User: The target is a stress-response A/B barrel domain-containing protein from Talaromyces sect. Islandici. Both chains are numbered sequentially as shown.
Target: MPIYHIVLFKLKEGAASEDKLKELATQAKGLIGTVPGLISLEANKPLASTAAAAQGYNAGLVAVLENEEALAGYTEKANNPTATKWREELVTESLVYDLVA
Starting nanobody: QVQLQESGGGLVQAGGSLRLSCTASGRTFTIVKMGWFRQAPGKEREFVATVILLLGIEDYADSVKGRFTISRDNAKNTVYLQMNSLKPEDTAVYYCAARGPEDAGEPRAFRYWGQGTQVTVSS

Folding the sequences together gives this model.
């Protein structure tokens, strides 16, 4: 019963925010093997050909977790003070949507 | 292309504290995660702690949780291991390790290693 943890973001304006998102997405790959039960993680900007349908969301991630316990562990680590400061600095809105497979 | 230099090891009495440092040089912009491993005589090298440098996400072996704290100073390309409440069982060579994004998946798959620093905890 994997969980597809989906987070969409509206980033604050500008190329600097996009560049920082790319750097943080690369860093976030380090969570694989650090968080028990995290199977995969991808984070990027929207596909250009369908971005008009994204309703202003201009970044997103999908993390695949083995179960709810893995999701709770992931969330605890992702909500540390440093990561929280990055979200406050870069993000104006977020949408969290968790699918059970 | 990355070199790691440890310091801060030594001899300390049980119950005492030490702080290890590891400074990275070279192509440090490629580093995503740094951490510490240790190896006692006659034992396999074991994981101690890691931190994801920009996100501040920490991970610890169960045997050190609550006693050891990993931290970093990204401006200095340095990570630290604060070791408190030391026990004779913590006696080991402590190795700094670092990795980039290319080896996702395996938590102990580190590309760069320091030469190690000896920590000896006497009873």
């Amino acid at each position: 019963m994997p969980i597809y943890h989906i987070v969409l973001f509206k980033l604050k304006e500008g190329a600097a925010s996009e560049d920082k998102l790319k750097e943080l997405a690369t860093q976030a790959k380090g969570l694989i093997g650090t968080v028990p039960g995290l199977i995969s993680l991808e984070a990027n900007k929207p596909l250009a050909s369908t971005a008009a349908a994204a309703q202003g969301y201009n970044a997103g991630l999908v993390a695949v977790l083995e179960n709810e316990e893995a999701l709770a562990g992931y969330t605890e680590k992702a909500n540390n003070p440093t990561a929280t400061k990055w979200r406050e600095e870069l993000v104006t809105e977020s949408l969290v949507y968790d699918l059970v497979a | 292309q990355v070199q790691l230099q440890e310091s801060g090891g030594g001899l300390v009495q049980a119950g005492g504290s030490l702080r290890l440092s590891c400074t990275a040089s070279g192509r440090t912009f490629t580093i995503v995660k740094m951490g510490w491993f240790r190896q006692a005589p006659g034992k396999e090298r074991e994981f101690v702690a890691t931190v994801i440098l920009l996100l501040g996400i920490e991970d610890y072996a169960d045997s050190v949780k609550g006693r050891f704290t990993i931290s970093r100073d990204n401006a200095k390309n340095t990570v630290y291991l604060q070791m408190n409440s030391l026990k004779p069982e913590d006696t080991a060579v402590y190795y700094c390790a670092a990795r980039g994004p290319e080896d996702a998946g395996e938590p102990r798959a580190f590309r760069y290693w320091g030469q190690g620093t000896q920590v000896t905890v006497s009873s």
All structures here are computed models, and every change in binding is a prediction, not a measurement. The first trial is Ile57 to Val. Ile57 sits in CDR2, with its side chain against the target's Leu31 and Lys77. What does trimming it do?

Model: The variant ranks better than the start, so Val57 is carried forward. Val57 still rests on the target's Leu31 and Lys77. Nearby, the binder's Asp59 now forms a salt bridge with Lys77, and Ile52 reaches Thr34, while Lys33 loses a hydrogen bond to the backbone of Gly30. Val is one carbon smaller than Ile, and the slimmer side chain may let its neighbours settle better.

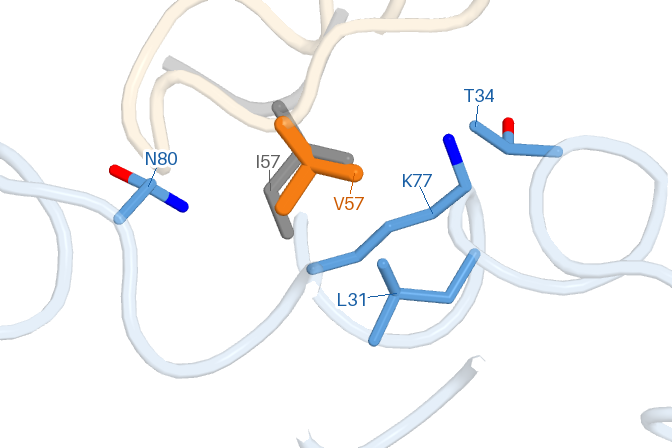
Close-up of Ile57 to Val, with the old side chain in gray, the new one in orange and the target's Leu31, Thr34, Lys77 and Asn80 in blue. In every panel, a dashed line is a polar contact in that particular model; only those that persist from model to model count as bonds in the text.

User: Now Leu55 to Ser, also in CDR2. Leu55 lies against the target's Gln27 and Ala28, and its backbone hydrogen-bonds to Asn80. How does a small polar side chain fare there?

Model: Predicted binding is far weaker, and Leu55 stays. The model doesn't settle on a trustworthy placement for this variant, so its contacts can't be read. A likely reason is that Ser is too small and too polar to replace the greasy surface Leu offers.

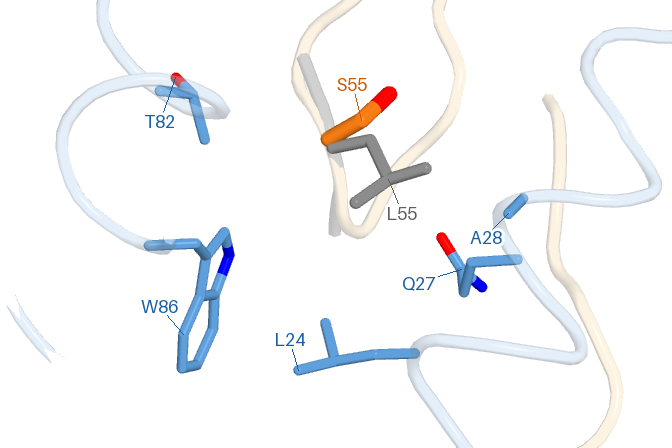
Close-up of Leu55 to Ser, the variant laid onto the earlier design's pose, with the target's Leu24, Gln27, Ala28, Thr82 and Trp86.

User: One residue earlier in CDR2 is Leu54. Its side chain touches the target's Glu23, Leu24 and Gln27, and its backbone hydrogen-bonds to Gln27 and Trp86. The trial is Leu54 to Arg, which puts a positive charge near Glu23. What is the result?

Model: The modelled interaction gets far weaker, so Arg54 is dropped. Again there is no reliable pose from which to read contacts. Arg is long and charged, and any attraction to the target's Glu23 apparently doesn't make up for losing a compact hydrophobic side chain.

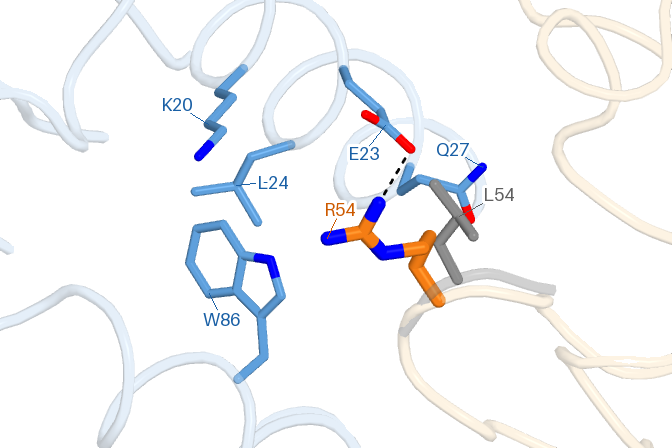
Close-up of Leu54 to Arg, with the target's Lys20, Glu23, Leu24, Gln27 and Trp86.

User: Next is Ile52 to Tyr, in CDR2. In the best design so far, Ile52 rests on the target's Gln27, Gly30, Leu31 and Thr34. Tyr could keep those contacts and add a hydroxyl group. Does it help?

Model: It ranks far worse, and Ile52 remains. Yet Tyr52 keeps all four contacts and adds hydrogen bonds to Thr34 and to the backbone of Gly30. Around it, Ile31 and Leu53 of the binder lose their backbone hydrogen bonds to the target's Gln27, while Leu55 gains one. The bulk of Tyr may disturb its neighbours, at a cost the extra hydrogen bonds don't repay.

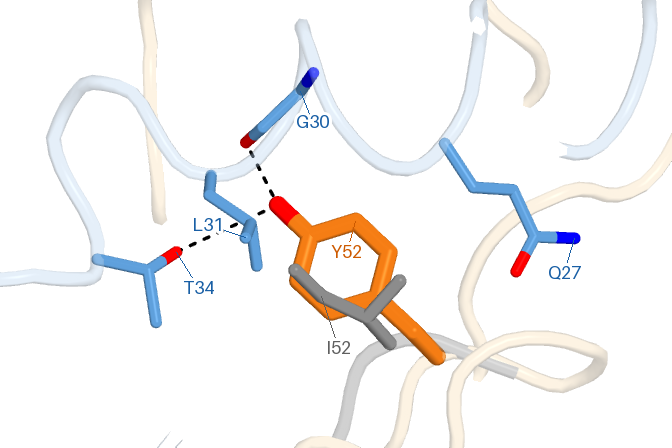
Close-up of Ile52 to Tyr, with the target's Gln27, Gly30, Leu31 and Thr34.

User: Back to Leu54, which still touches the target's Glu23, Leu24 and Gln27. This time the substitution is Leu54 to Thr, smaller and partly polar. Where does it land?

Model: Computed binding goes down, though not as steeply as with Arg, and Leu54 is kept. Thr54 touches the target's Gln27 and Trp86, and its side chain hydrogen-bonds to Gln27, but contact with Glu23 and Leu24 is gone. Lys33 picks up contacts with Gly30 and Ile32, while Ile31 and Leu53 lose backbone hydrogen bonds to Gln27. The shorter side chain probably gives up too much hydrophobic contact.

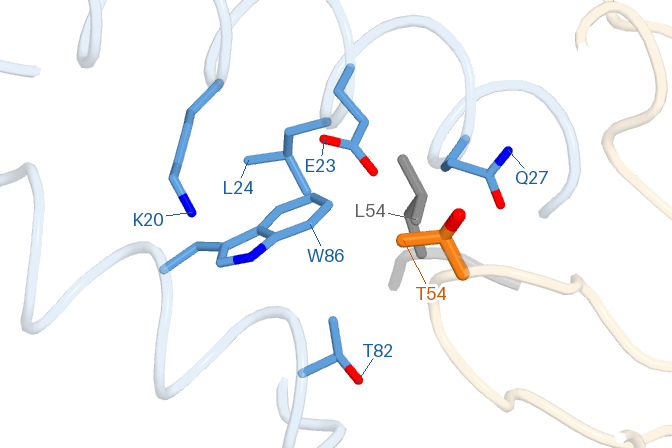
Close-up of Leu54 to Thr, with the target's Lys20, Glu23, Leu24, Gln27, Thr82 and Trp86.

User: Gly56, in CDR2, has no side chain and makes only slight contact with the target's Asn80 and Thr82. What happens with Gly56 to Phe, which adds a large aromatic ring?

Model: Predicted binding is greatly reduced, so Gly56 stays. The ring does find partners, lying against the target's Thr82, Ala83 and Trp86, but the whole binder shifts in the model. Ile52 then loses Gln27, and Lys33 loses its hydrogen bond to Thr34. The likely problem is size: there seems to be no room for a large ring unless the binder moves.

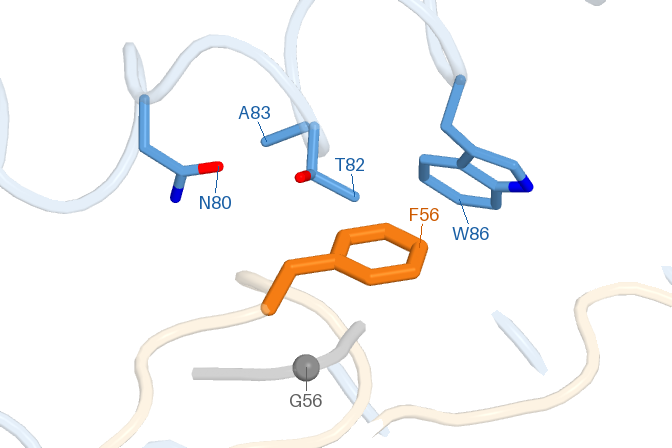
Close-up of Gly56 to Phe, with the target's Asn80, Thr82, Ala83 and Trp86.

User: Leu54 comes up again, with the same contacts to the target's Glu23, Leu24 and Gln27. The trial is Leu54 to Ser. How does it compare?

Model: It ranks far worse than the best design so far, and is not kept. No dependable pose emerges, so the contacts are unknown. Ser has a hydroxyl group like Thr but lacks Thr's extra methyl group, which fits the idea that this position needs hydrophobic bulk.

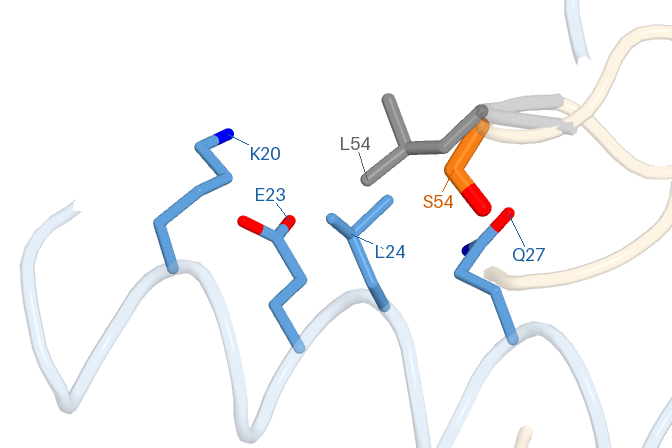
Close-up of Leu54 to Ser, the variant laid onto the earlier design's pose, with the target's Lys20, Glu23, Leu24 and Gln27.

User: Over in CDR1, Lys33 hydrogen-bonds to the target's Thr34 in the best design so far. What does Lys33 to His do?

Model: Predicted binding is essentially unchanged, so Lys33 stays in place. His33 rests on the target's Gly30 instead of bonding to Thr34. The backbone hydrogen bond from Ile31 to Gln27 and the contact between Ile52 and Thr34 both disappear. The new contact and the lost ones may roughly cancel.

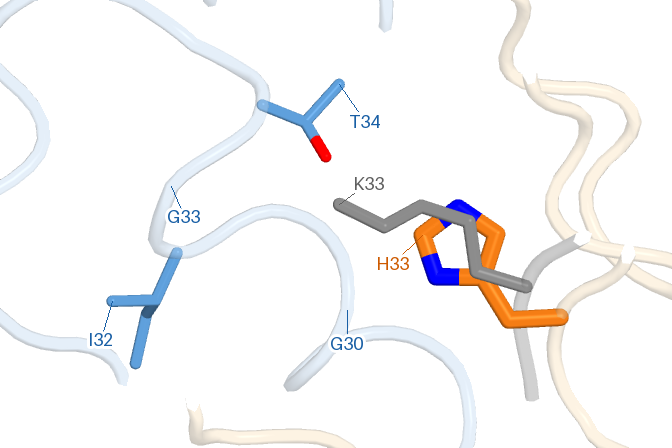
Close-up of Lys33 to His, with the target's Gly30, Ile32, Gly33 and Thr34.

User: The next trial moves to CDR3, with Arg108 to Tyr. Arg108 makes only marginal contact with the target's Gly33. Does an aromatic side chain gain anything?

Model: There is no real change in rank, and Arg108 is retained. Tyr108 has the same marginal contact with the target's Gly33. A side chain this lightly involved probably has little influence, whether charged or aromatic.

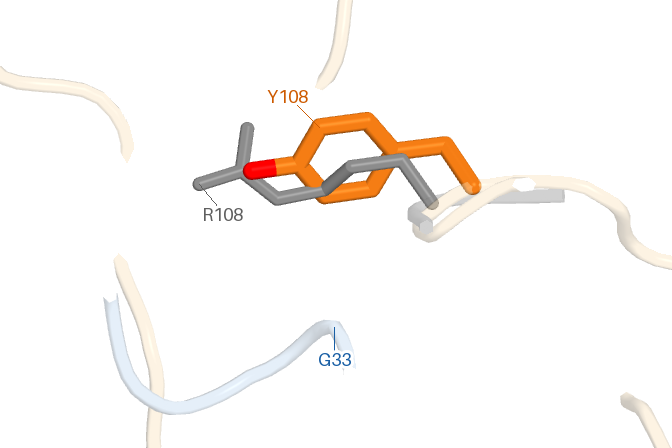
Close-up of Arg108 to Tyr, with the target's Gly33.

User: Ile52 returns, still resting on the target's Gln27, Gly30, Leu31 and Thr34. Now it is Ile52 to Val, one carbon smaller. What is the effect?

Model: The modelled interaction gets stronger, and Val52 joins Val57 in the best design so far. Val52 touches the same four target residues. Lys33 gains hydrogen bonds to the backbones of the target's Gly30 and Ile32. With Tyr far worse and Val better here, space looks tight, and a small hydrophobic side chain seems to fit best.

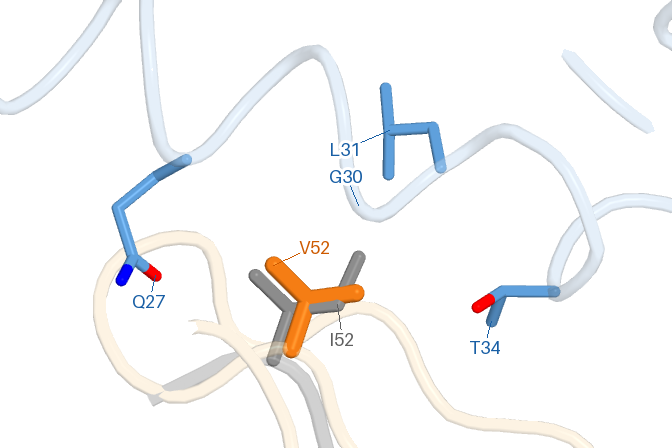
Close-up of Ile52 to Val, with the target's Gln27, Gly30, Leu31 and Thr34.

User: In CDR3, Pro107 rests on the target's Ile32. What about Pro107 to Tyr?

Model: It ranks about level with the best design so far, so Pro107 stays. Tyr107 touches the target's Gly33 and Pro36 instead, and Arg108 forms a backbone-to-backbone hydrogen bond with Gly33. Lys33 swaps its bonds to the backbones of Gly30 and Ile32 for one to the backbone of Gly33. Contacts are traded rather than clearly added, which may be why the rank holds steady.

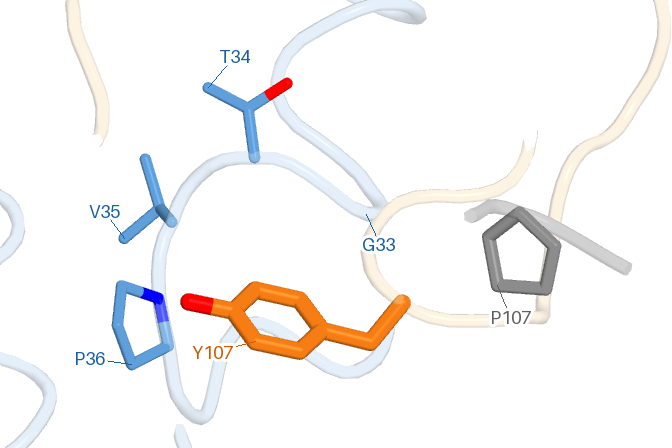
Close-up of Pro107 to Tyr, the old binder laid onto the new pose, with the target's Gly33, Thr34, Val35 and Pro36.

User: Val57, carried forward from the first trial, sits against the target's Leu31 and Lys77. The substitution is Val57 to Leu. Is a larger hydrophobic side chain tolerated?

Model: No, computed binding goes down sharply, and Val57 is kept. Leu57 still touches both Leu31 and Lys77, so its own contacts don't explain the drop. Elsewhere, Val52 loses Gln27, Leu53 loses its backbone hydrogen bond to Gln27, and Lys33 loses its bond to the backbone of Gly30. Leu has the same number of carbons as the original Ile but branches differently, so shape may matter here as well as size.

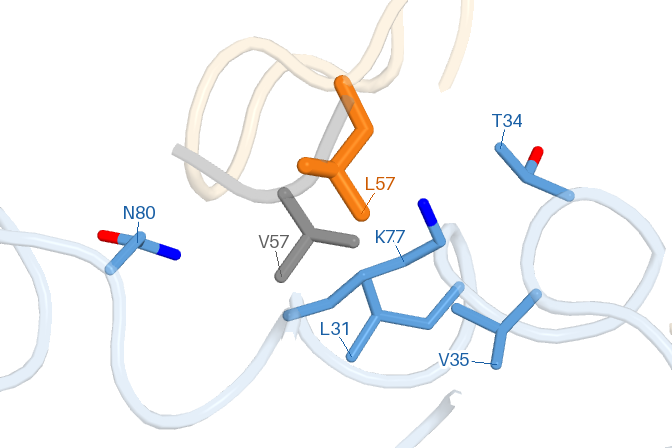
Close-up of Val57 to Leu, with the target's Leu31, Thr34, Val35, Lys77 and Asn80.

User: Leu55 now touches the target's Gln27, Ala28 and Leu31, and keeps its backbone hydrogen bond to Asn80. Val suits two other CDR2 positions, so how does Leu55 to Val do?

Model: Predicted binding is much weaker, and Leu55 remains. Val55 keeps the backbone hydrogen bond to the target's Asn80, but its side chain no longer touches Gln27, Ala28 or Leu31. Val is probably too short to reach them.

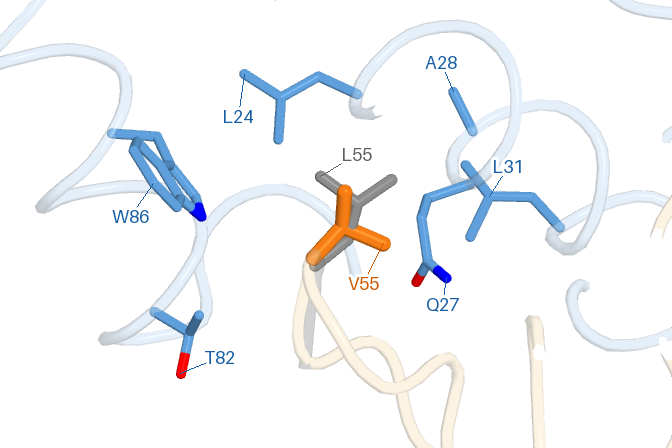
Close-up of Leu55 to Val, with the target's Leu24, Gln27, Ala28, Leu31, Thr82 and Trp86.

User: Leu54 still lies against the target's Glu23, Leu24 and Gln27. Leu54 to Lys offers a positive charge again, on a different side chain from Arg. What does the model show?

Model: The variant ranks far worse and is set aside. This time the pose is readable, and Lys54 does form a salt bridge with the target's Glu23. However, it loses Leu24, and Val52 loses both Gln27 and Leu31. As with Arg, a charge near Glu23 seems a poor substitute for hydrophobic contact.

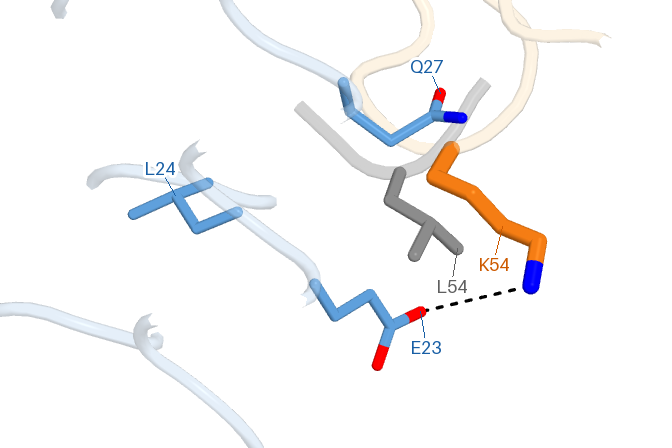
Close-up of Leu54 to Lys, with the target's Glu23, Leu24 and Gln27.

User: And Leu54 to Ile, which keeps the size and the hydrophobic character but moves the branch? The starting contacts are the same as before.

Model: Predicted binding is reduced, though less severely than with Lys, so Leu54 stays. Ile54 keeps the backbone hydrogen bonds to the target's Gln27 and Trp86, and its side chain touches those same two residues, but it loses Glu23 and Leu24. Ile31 also loses its backbone hydrogen bond to Gln27. The shape of Leu, not just its greasiness, appears to matter.

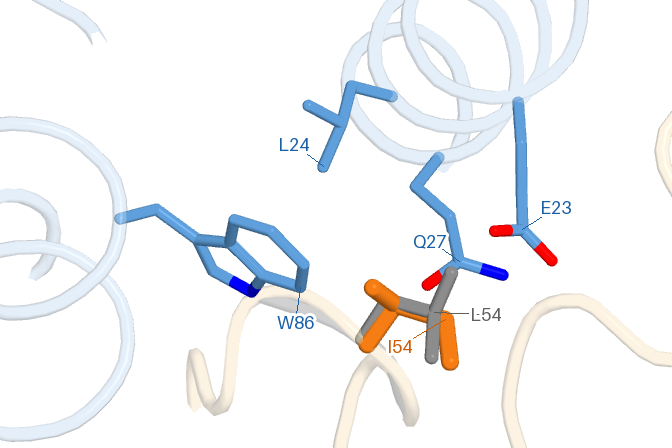
Close-up of Leu54 to Ile, with the target's Glu23, Leu24, Gln27 and Trp86.

User: Lys33 in CDR1 now hydrogen-bonds to the target's Thr34 and to the backbones of Gly30 and Ile32. The trial is Lys33 to Asn, shorter and uncharged. What follows?

Model: It ranks better, and Asn33 is carried forward alongside Val52 and Val57. Asn33 keeps a hydrogen bond to the target's Thr34 and rests on Gly30. The bonds to the backbones of Gly30 and Ile32 now come from Arg99 in CDR3, and Val32 also touches Gly30. The smaller Asn may leave Arg99 room to take over, something not seen with the bulkier His.

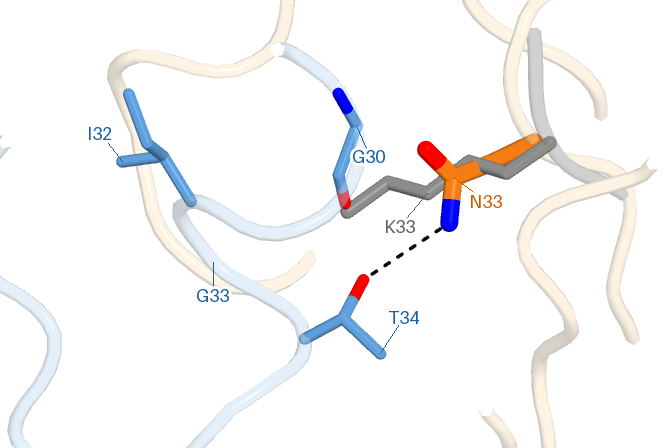
Close-up of Lys33 to Asn, with the target's Gly30, Ile32, Gly33 and Thr34.

User: Leu55, against the target's Gln27, Ala28 and Leu31, is substituted once more, Leu55 to Lys. How does that turn out?

Model: The modelled interaction gets far weaker, and Leu55 is kept. There is no trustworthy pose, so the contacts can't be compared. A long charged side chain is probably a poor match for a spot where Leu makes hydrophobic contact.

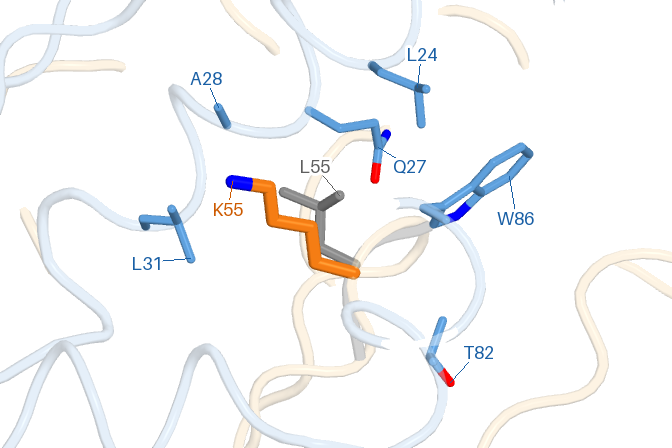
Close-up of Leu55 to Lys, the variant laid onto the earlier design's pose, with the target's Leu24, Gln27, Ala28, Leu31, Thr82 and Trp86.

User: Which design is the best overall?

Model: It is the one carrying Ile57 to Val, Ile52 to Val and Lys33 to Asn. It ranks far better than the start, and its predicted interface is confident, though whether it truly binds is unknown.
Final nanobody: QVQLQESGGGLVQAGGSLRLSCTASGRTFTIVNMGWFRQAPGKEREFVATVVLLLGVEDYADSVKGRFTISRDNAKNTVYLQMNSLKPEDTAVYYCAARGPEDAGEPRAFRYWGQGTQVTVSS

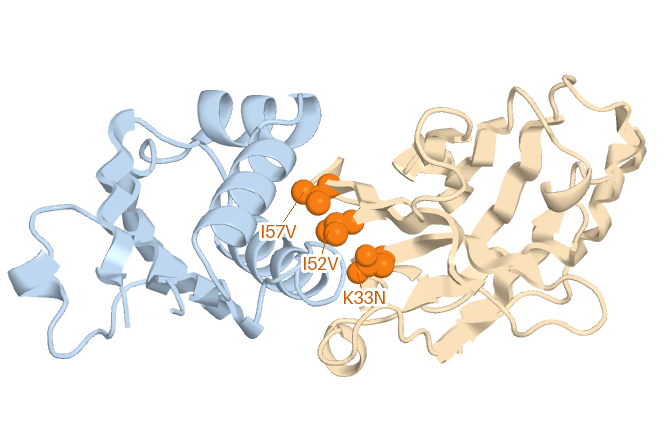
The whole final complex, with the target in pale blue, the binder in pale orange and the side chains that differ from the start as orange spheres.

User: What does this target want from a binder, then?

Model: The predictions favor a snug, mostly hydrophobic CDR2 set against the target's helix from Glu23 to Leu31, with support from Lys77, Asn80 and Trp86.

Leu is favored at 54 and 55. At 54, Thr and Ile rank worse, and Ser, Arg and Lys far worse, so even a salt bridge to Glu23 doesn't rescue a charged side chain. At 55, Ser, Val and Lys all rank far worse.

Val is favored at 52 and 57, where it beats Ile. Tyr at 52 and Leu at 57 are both far worse even though they keep the old side chain's contacts, so a list of contacts alone can mislead. Gly is favored at 56, where the one alternative tried, Phe, shifts the whole binder.

Near the target's Gly30 to Thr34, polar side chains suit the modelled surface. Asn at 33 ranks better than Lys, with Arg99 bonding to the backbones of Gly30 and Ile32. His ranks level with Lys, but it was tried before Val52 was in place, so His and Asn aren't strictly comparable. Positions 107 and 108 in CDR3 look tolerant, since Tyr changes little at either.

What the predictions advise against is bulk at 52 and 56, charge at 54 and 55, and trimming either of those two Leu residues.